A tryptophan in a loop marked one end of the site on the target, a PD-(D/E)XK endonuclease-like domain-containing protein from Cyanophyceae. The rest included a tyrosine-rich helical surface, charged loops and a short strand. Structures and binding effects described here were computed, not measured.

Target: MDISTGNSINSQVLRLFINADIVAKDKNGNPVLLVDIKTSTKDAQIHTKITDLLAQAHGNIPFGMLADIEKISIFKWGTEHWLEPICVLTTADTLSPYEPEFRKKRIFYDYFVSLMEAWLSDLAYQWQSSHPPFLEEIKKIGLLEKLDHGINEQGVDVVEVKLS

Starting 83-residue minibinder: RRRRRERLEEEKPGLHFQLISLKLKVYRAFWKIEEAEEEEEDEEDEEEIEQAEEEILLFAEEIKEVAEQLREVDEELREEEEE

Predicted structure:
């Protein structure tokens, strides 16, 4: 097999060389959400990166999330307008239960990643809140059922996806 | 065999949450140091910096322990799948 993009394929597993800040997996270990985190809102190519990653996965990863200090934008593969977010959340409203001074502090990258992990874990298990921020919105787009009882992983460069 | 796999799968999410919680504590301690250094220094700020530095060392050690436990759980789960 000769792979020009750094991705490799075999009969049962697709290996993707993806630089994602967080990968959320469902209860069966399948990746269901790719998260890209930026501490600056100035990069015009930020939106394109997450949609490119979903395209590289060939529909095997249903959701992408782009988070910056102001907004969390969620994309769903396979919808009519999948290159546009289907849900946009205010980051401060999302993360303030985990950092009450979110609007007052400078939030460096590693801290931001850990706050996002806390929220995603709370959506999956409700460790800190019986009603994590935006639970109903995450449920409505079909993401909550994918996250339920799953685990998120930080700093992933290679994602394995089982081909159905 | 099923009982062991079920126990490992029940432990993994809790260990993962502990790891996230410890990371947040470390980063909050770093913020305390940064805020103290940005203000005019006095003796009370120096004590707060020293306490935050001690917290960072403590939580970093706990992070290593939890990460090792999580690594062990992952390896045991991988071994169960190979059967």
């Amino acid at each position: 097999m000769d792979i020009s993009t750094g991705n490799s394929i075999n009969s049962q597993v697709l290996r993707l060389f993806i630089n994602a800040d967080i990968v959320a997996k469902d209860k069966n270990g399948n990746p269901v959400l790719l998260v890209d985190i930026k501490t600056s809102t100035k990069d015009a190519q930020i939106h394109t990166k997450i949609t490119d990653l979903l395209a590289q996965a060939h529909g095997n990863i249903p959701f992408g999330m782009l988070a910056d200090i102001e907004k969390i934008s969620i994309f769903k593969w396979g919808t009519e307008h999948w290159l546009e977010p289907i849900c946009v959340l205010t980051t401060a409203d999302t993360l303030s239960p985990y950092e009450p001074e979110f609007r007052k502090k400078r939030i460096f990258y590693d801290y931001f990643v850990s706050l996002m992990e806390a929220w995603l874990s709370d959506l999956a298990y409700q460790w800190q809140s019986s009603h994590p921020p935006f639970l109903e919105e995450i449920k409505k787009i079909g993401l909550l059922e994918k996250l339920d009882h799953g685990i998120n992983e930080q700093g992933v460069d290679v994602v394995e996806v089982k081909l159905s | 065999r099923r009982r062991r796999r079920e126990r490992l799968e029940e432990e993994k999410p809790g260990l993962h949450f502990q790891l996230i919680s410890l990371k947040l504590k470390v980063y909050r301690a770093f913020w305390k140091i940064e805020e103290a250094e940005e203000e005019e220094e006095d003796e009370e700020d120096e004590e707060e910096i020293e306490q935050a530095e001690e917290e960072i060392l403590l939580f970093a050690e706990e992070i290593k322990e939890v990460a090792e436990q999580l690594r062990e759980v992952d390896e045991e789960l991988r071994e169960e799948e190979e059967e």

The binder lay along the site by its first helix. Each trial edited the working design, initially this sequence, and was compared with it.

The first trial, P13->K + K23->Y + E34->R + E35->P, was a large predicted loss for binding. No reliable pose emerged. Binder P13 had rested on target Y125, K23 had hydrogen-bonded to target Q154, and E34 had formed a salt bridge with target R106. Reversing that charge or putting a proline in the helix could each have hurt, outweighing any relief from removing E35 near target E101.

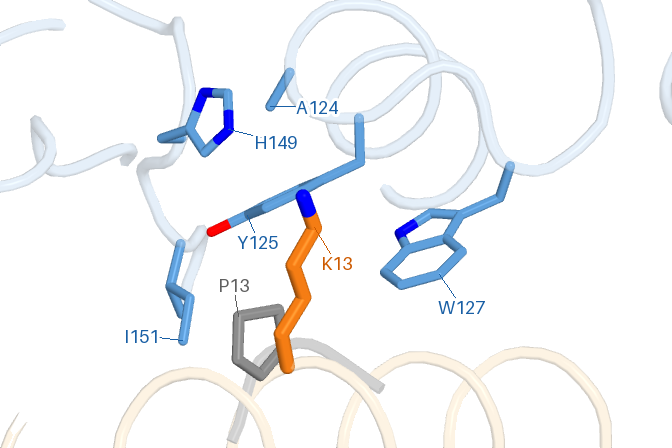
P13->K laid onto the earlier pose near target Y125, W127 and I151, with the old side chain gray, the new one orange and target residues blue. Dashes in these pictures mark polar contacts in a single prediction; the text counts only contacts that most of the models share.

After I20->L + K23->V + E34->R + E35->D, predicted binding was worse than the working design's. The binder sat differently, and none of the new residues held a steady contact. I20's packing on target E117 and A118 was gone, as were the polar links from K23 and E34. No single edit could be blamed.

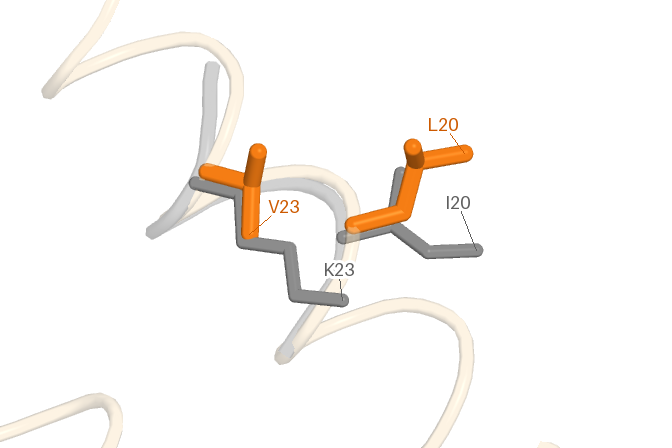
I20->L and K23->V, with the old binder laid onto the new pose and no target residue close enough to draw.

Modelled binding by the P13->L + H16->Q + Y27->H variant trailed the working design's. L13 still met target Y125. Q16 kept target I151 but lost the histidine's packing and backbone hydrogen bond at N152. H27 hydrogen-bonded to the backbone of target D110 but gave up F108 and S114. New salt bridges elsewhere apparently did not compensate.

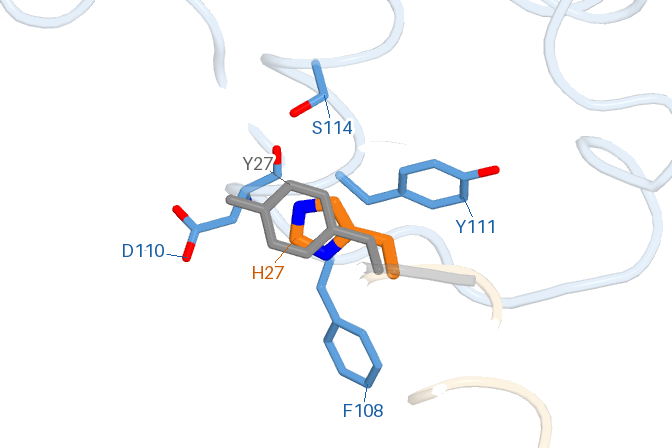
Y27->H beside target F108, D110, Y111 and S114.

R28->G came out as a predicted loss. The arginine had hydrogen-bonded to the backbone of target Y98 and to Y111, on which it also packed. Glycine made no lasting contact and is a poor helix former, and either could have contributed.

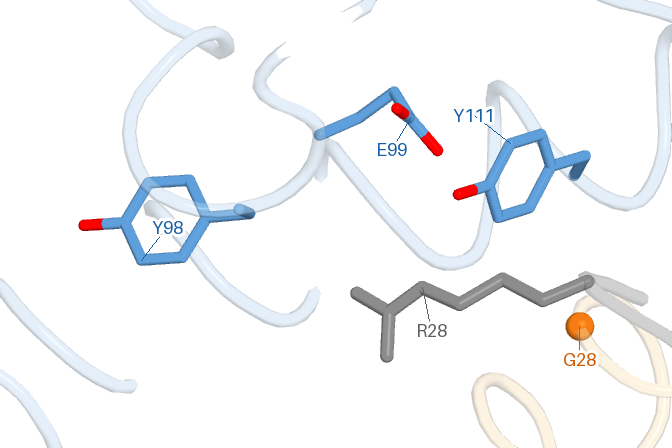
R28->G near target Y98, E99 and Y111.

With F17->Y, binding was predicted to be better, and the edit entered the working design. The ring stayed on target W127 and now also packed on S121. Tyrosine probably suited this spot by keeping the aromatic contact while extending a polar tip toward polar neighbours.

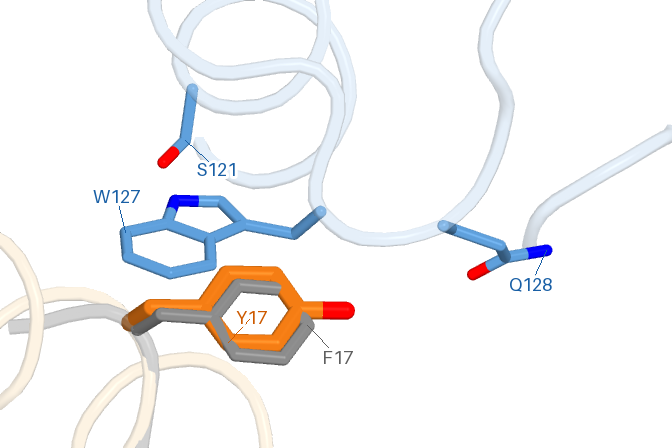
F17->Y with target S121, W127 and Q128.

Predicted binding by I20->T + S21->I + L24->I + E34->G resembled the working design's, so these edits were not kept. T20 retained target E117 and A118, added S114 and hydrogen-bonded to E117. I24 covered target Y111, S114 and L115 as leucine had, while position 21 stayed out of contact. G34 lost the salt bridge to target R106, which was either dispensable or offset.

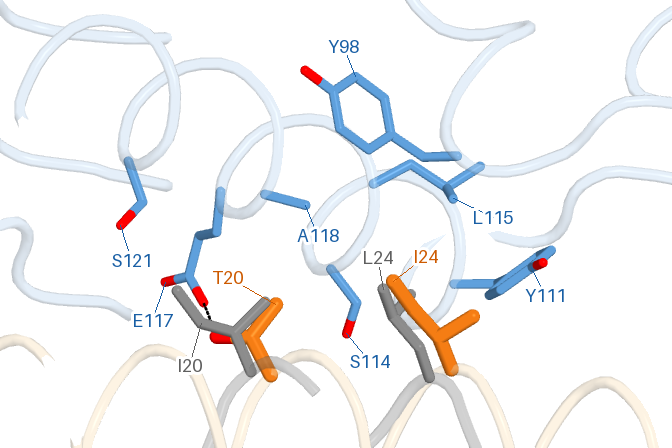
L24->I and I20->T near target Y111, S114, L115, E117 and A118.

L24->K + E34->N + E81->I was a large loss for computed binding. K24 left the patch of target Y111, S114 and L115 to hydrogen-bond with the backbone of Y98, a bond that binder R28 lost. N34 gave up target R106 and only grazed F108, while I81, in the second helix, met target N28. A charge on a largely nonpolar patch was the likeliest cause, though it was not tested alone.

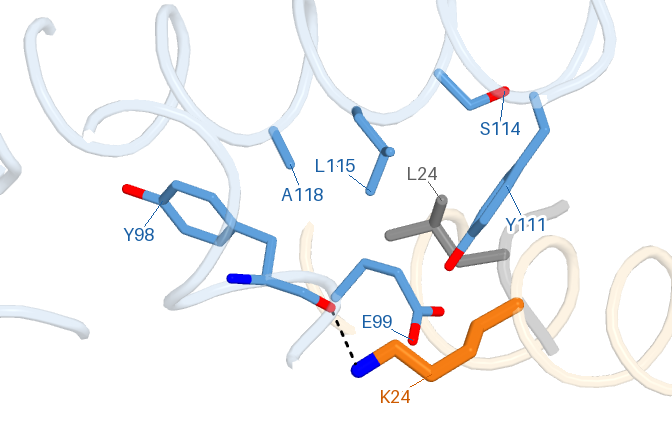
L24->K near target Y98, Y111, S114 and L115.

Following E10->Y + P13->A + E83->Q, predicted binding was better, and all three edits were carried forward. Position 10, previously out of contact, now packed on target Y125 and W127. A13 kept Y125 but released W127 and I151, and terminal Q83 stayed clear. Binder Y17 also gained target A118 and a hydrogen bond to Q128. The added ring and a more helix-friendly residue at 13 may have worked together.

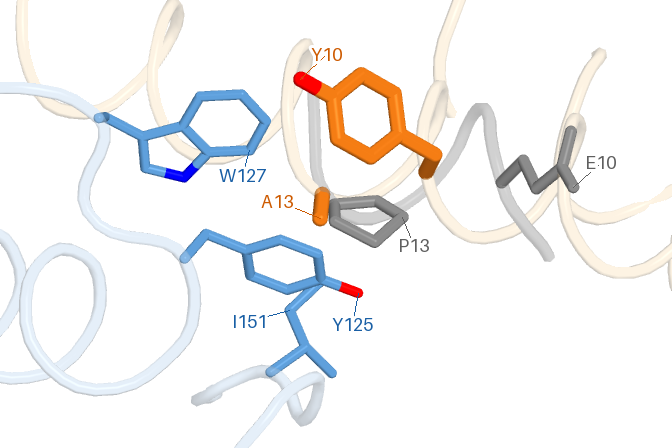
P13->A and E10->Y with target Y125, W127 and I151.

Computed binding by the A13->I variant fell far behind the working design's. Isoleucine still touched target Y125, but binder Y10 lost that residue, H16 lost its packing on target N152, and Y17 lost target A118. The bulky, branched side chain seemed to wedge its neighbours away from the surface.

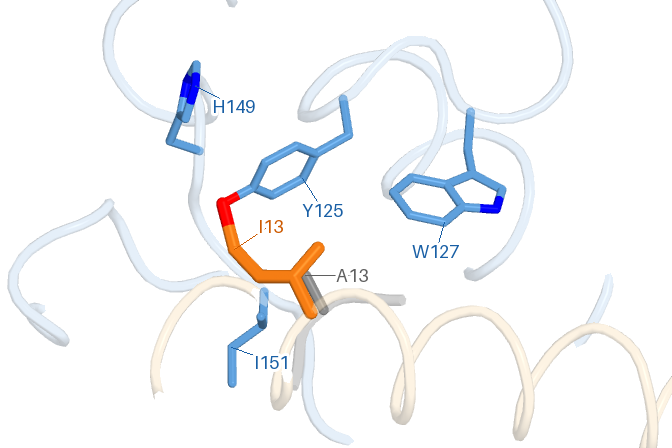
A13->I among target Y125, W127, H149 and I151.

L24->I alone made no real difference to predicted binding and was not adopted. Both side chains packed on target Y111, S114 and L115, suggesting that this patch accepted either shape of aliphatic residue.

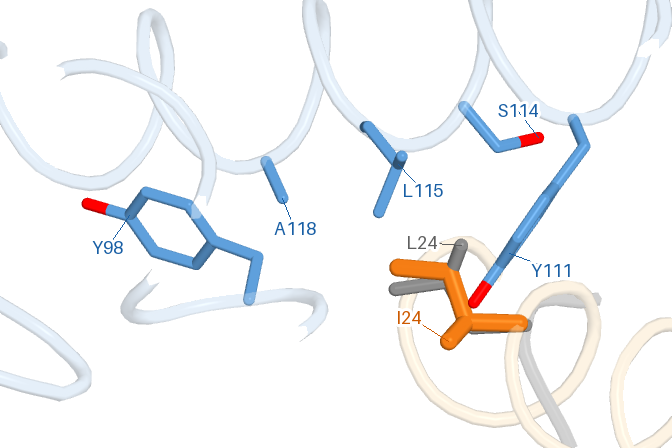
L24->I against target Y111, S114 and L115.

After I20->T + R28->A + E34->G + E68->A, modelled binding was worse than the working design's. T20 packed on target S114 and A118 but no longer on E117. A28 lost the arginine's links to target Y98, E99 and Y111, G34 lost R106, and binder H16 came off target N152. Position 68 made no contact either way. The combined loss of polar contacts may have been too much.

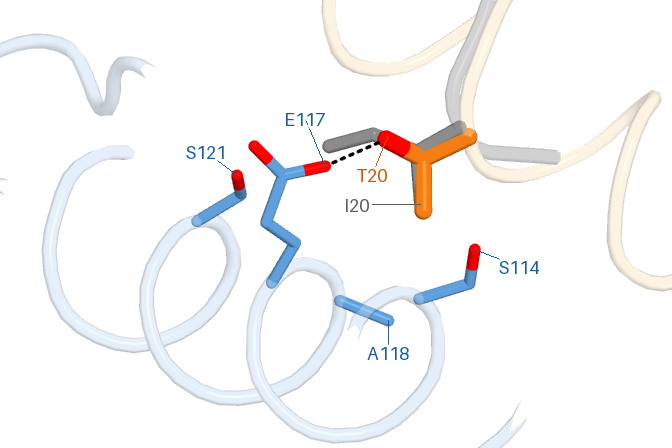
I20->T near target S114, E117, A118 and S121.

Predicted binding by A13->L + Y17->H + Y27->R + R28->E lagged far behind the working design's. The variant had no dependable pose, so explanations were tentative. It enlarged position 13, replaced the tyrosines lying on target W127 and Y111, and put an acid where R28 had paired with target E99.

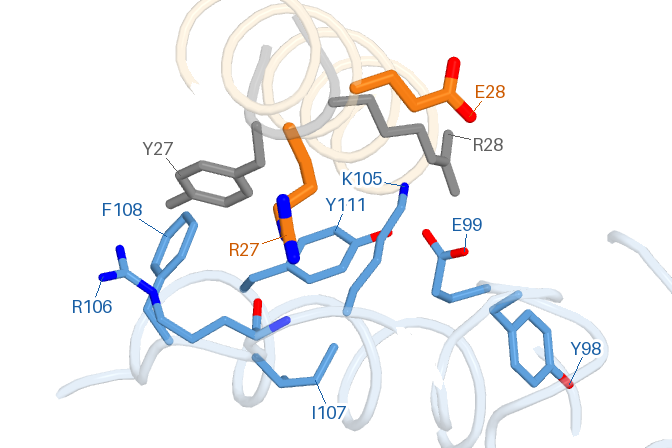
Y27->R and R28->E laid onto the earlier pose near target E99, K105, R106, F108 and Y111.

Y17->Q was a loss for predicted binding. Glutamine hydrogen-bonded to target S121 and still touched W127, but lost A118 and the bond to Q128. A flexible polar chain apparently could not replace the ring's broad packing surface.

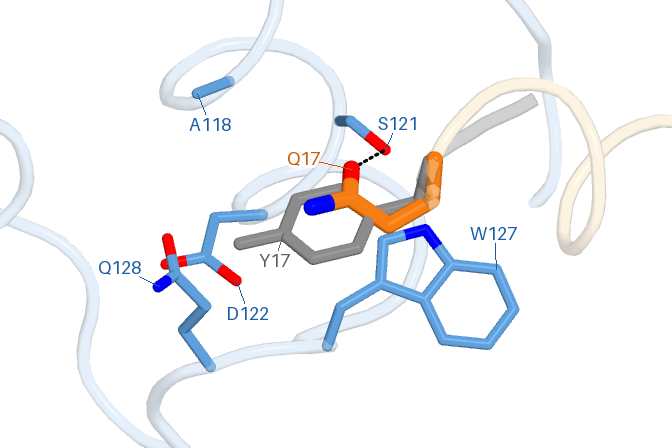
Y17->Q with target A118, S121, W127 and Q128.

With H16->K + S21->M + L24->I + R28->A, binding was computed to be better, and all four edits joined the working design. K16 kept the backbone hydrogen bond to target N152 without the histidine's packing. M21 brushed target A118, I24 held S114 and L115 but not Y111, and A28 only skimmed E99, K105 and Y111. Meanwhile binder A13 gained target W127, and Y17 gained D122. The helix may have settled closer at that end, but the contacts did not single out a cause. The arginine at 28 was evidently not essential here.

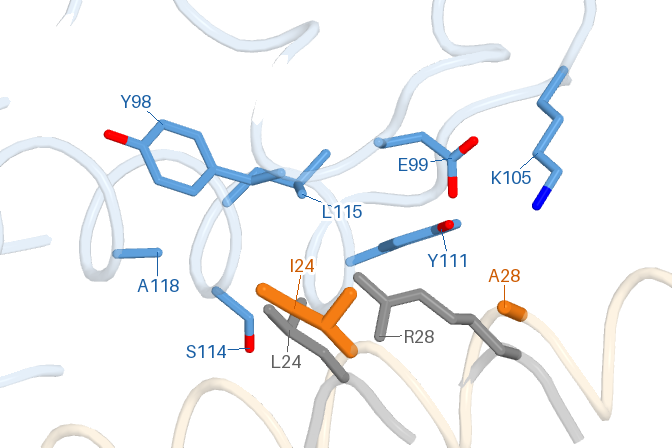
L24->I and R28->A near target E99, K105, Y111, S114 and L115.

Modelled binding by G14->R + I20->T + A36->L + D42->A resembled the working design's, and the edits were dropped. R14 packed on target W127, which glycine had scarcely reached, while binder A13 lost it. T20 kept isoleucine's contacts and hydrogen-bonded to target E117, and I24 regained target Y111. Positions 36 and 42 stayed off the interface. Gains and losses may have cancelled.

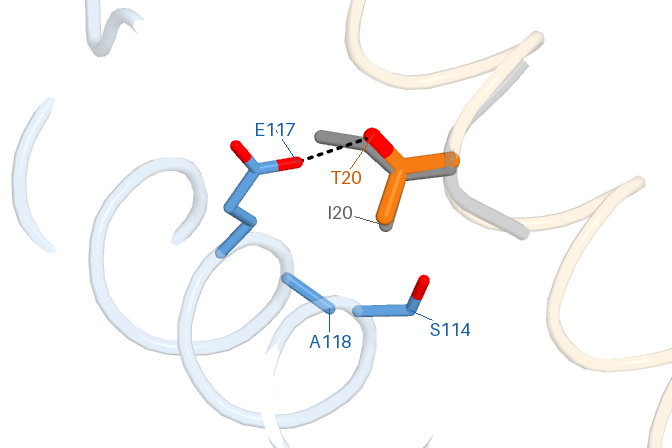
I20->T beside target S114, E117 and A118.

E41->N left predicted binding essentially unchanged and was not kept. This binder loop position had no steady contact with the target before or after.

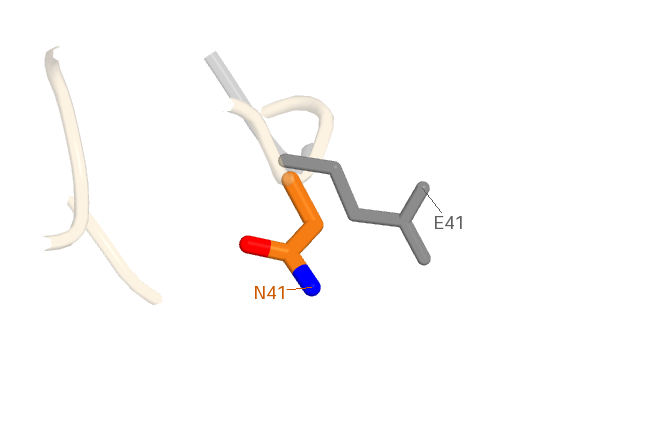
E41->N, with no target residue close enough to draw.

The best design overall carried E10->Y + P13->A + H16->K + F17->Y + S21->M + L24->I + R28->A + E83->Q. It was predicted to bind far better than the start, with a confidently modelled interface.

Final sequence: RRRRRERLEYEKAGLKYQLIMLKIKVYAAFWKIEEAEEEEEDEEDEEEIEQAEEEILLFAEEIKEVAEQLREVDEELREEEEQ

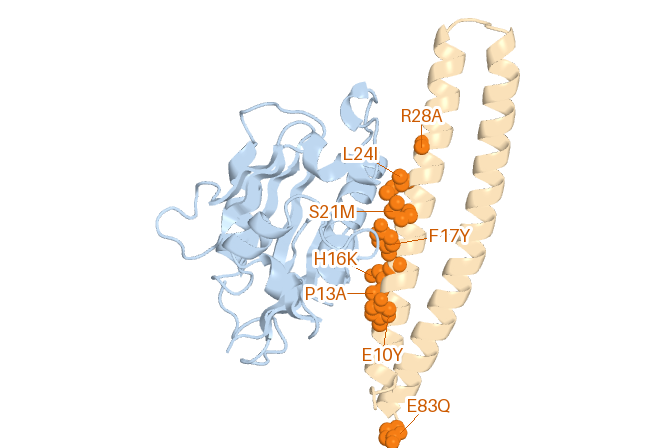
The final complex, with the target pale blue, the binder pale orange and side chains that differ from the start as orange spheres.

The predictions favored one helix laid along the site, with aromatic residues around target Y125 and W127. Tyrosine at binder position 17 outperformed both phenylalanine and glutamine. A tyrosine at 10 accompanied a gain, and position 13 did best with a small side chain. Histidine or lysine at 16 could hydrogen-bond to the backbone of target N152.

Along the middle of the site, the favored designs had isoleucine or threonine at 20 against target S114, E117 and A118, leucine or isoleucine at 24 against L115, and tyrosine at 27 on D110 and Y111. At the far end, binder W31 packed on target K105 and E34 paired with R106, although that salt bridge appeared expendable. Position 28 could hold arginine or, with suitable accompanying edits, alanine.

The predictions argued most directly against isoleucine at 13, glutamine at 17 and glycine at 28. On the weaker evidence of combined edits, they also disfavored a charge at 24, replacing the tyrosine at 27, an acid at 28, arginine at 34 and proline at 35.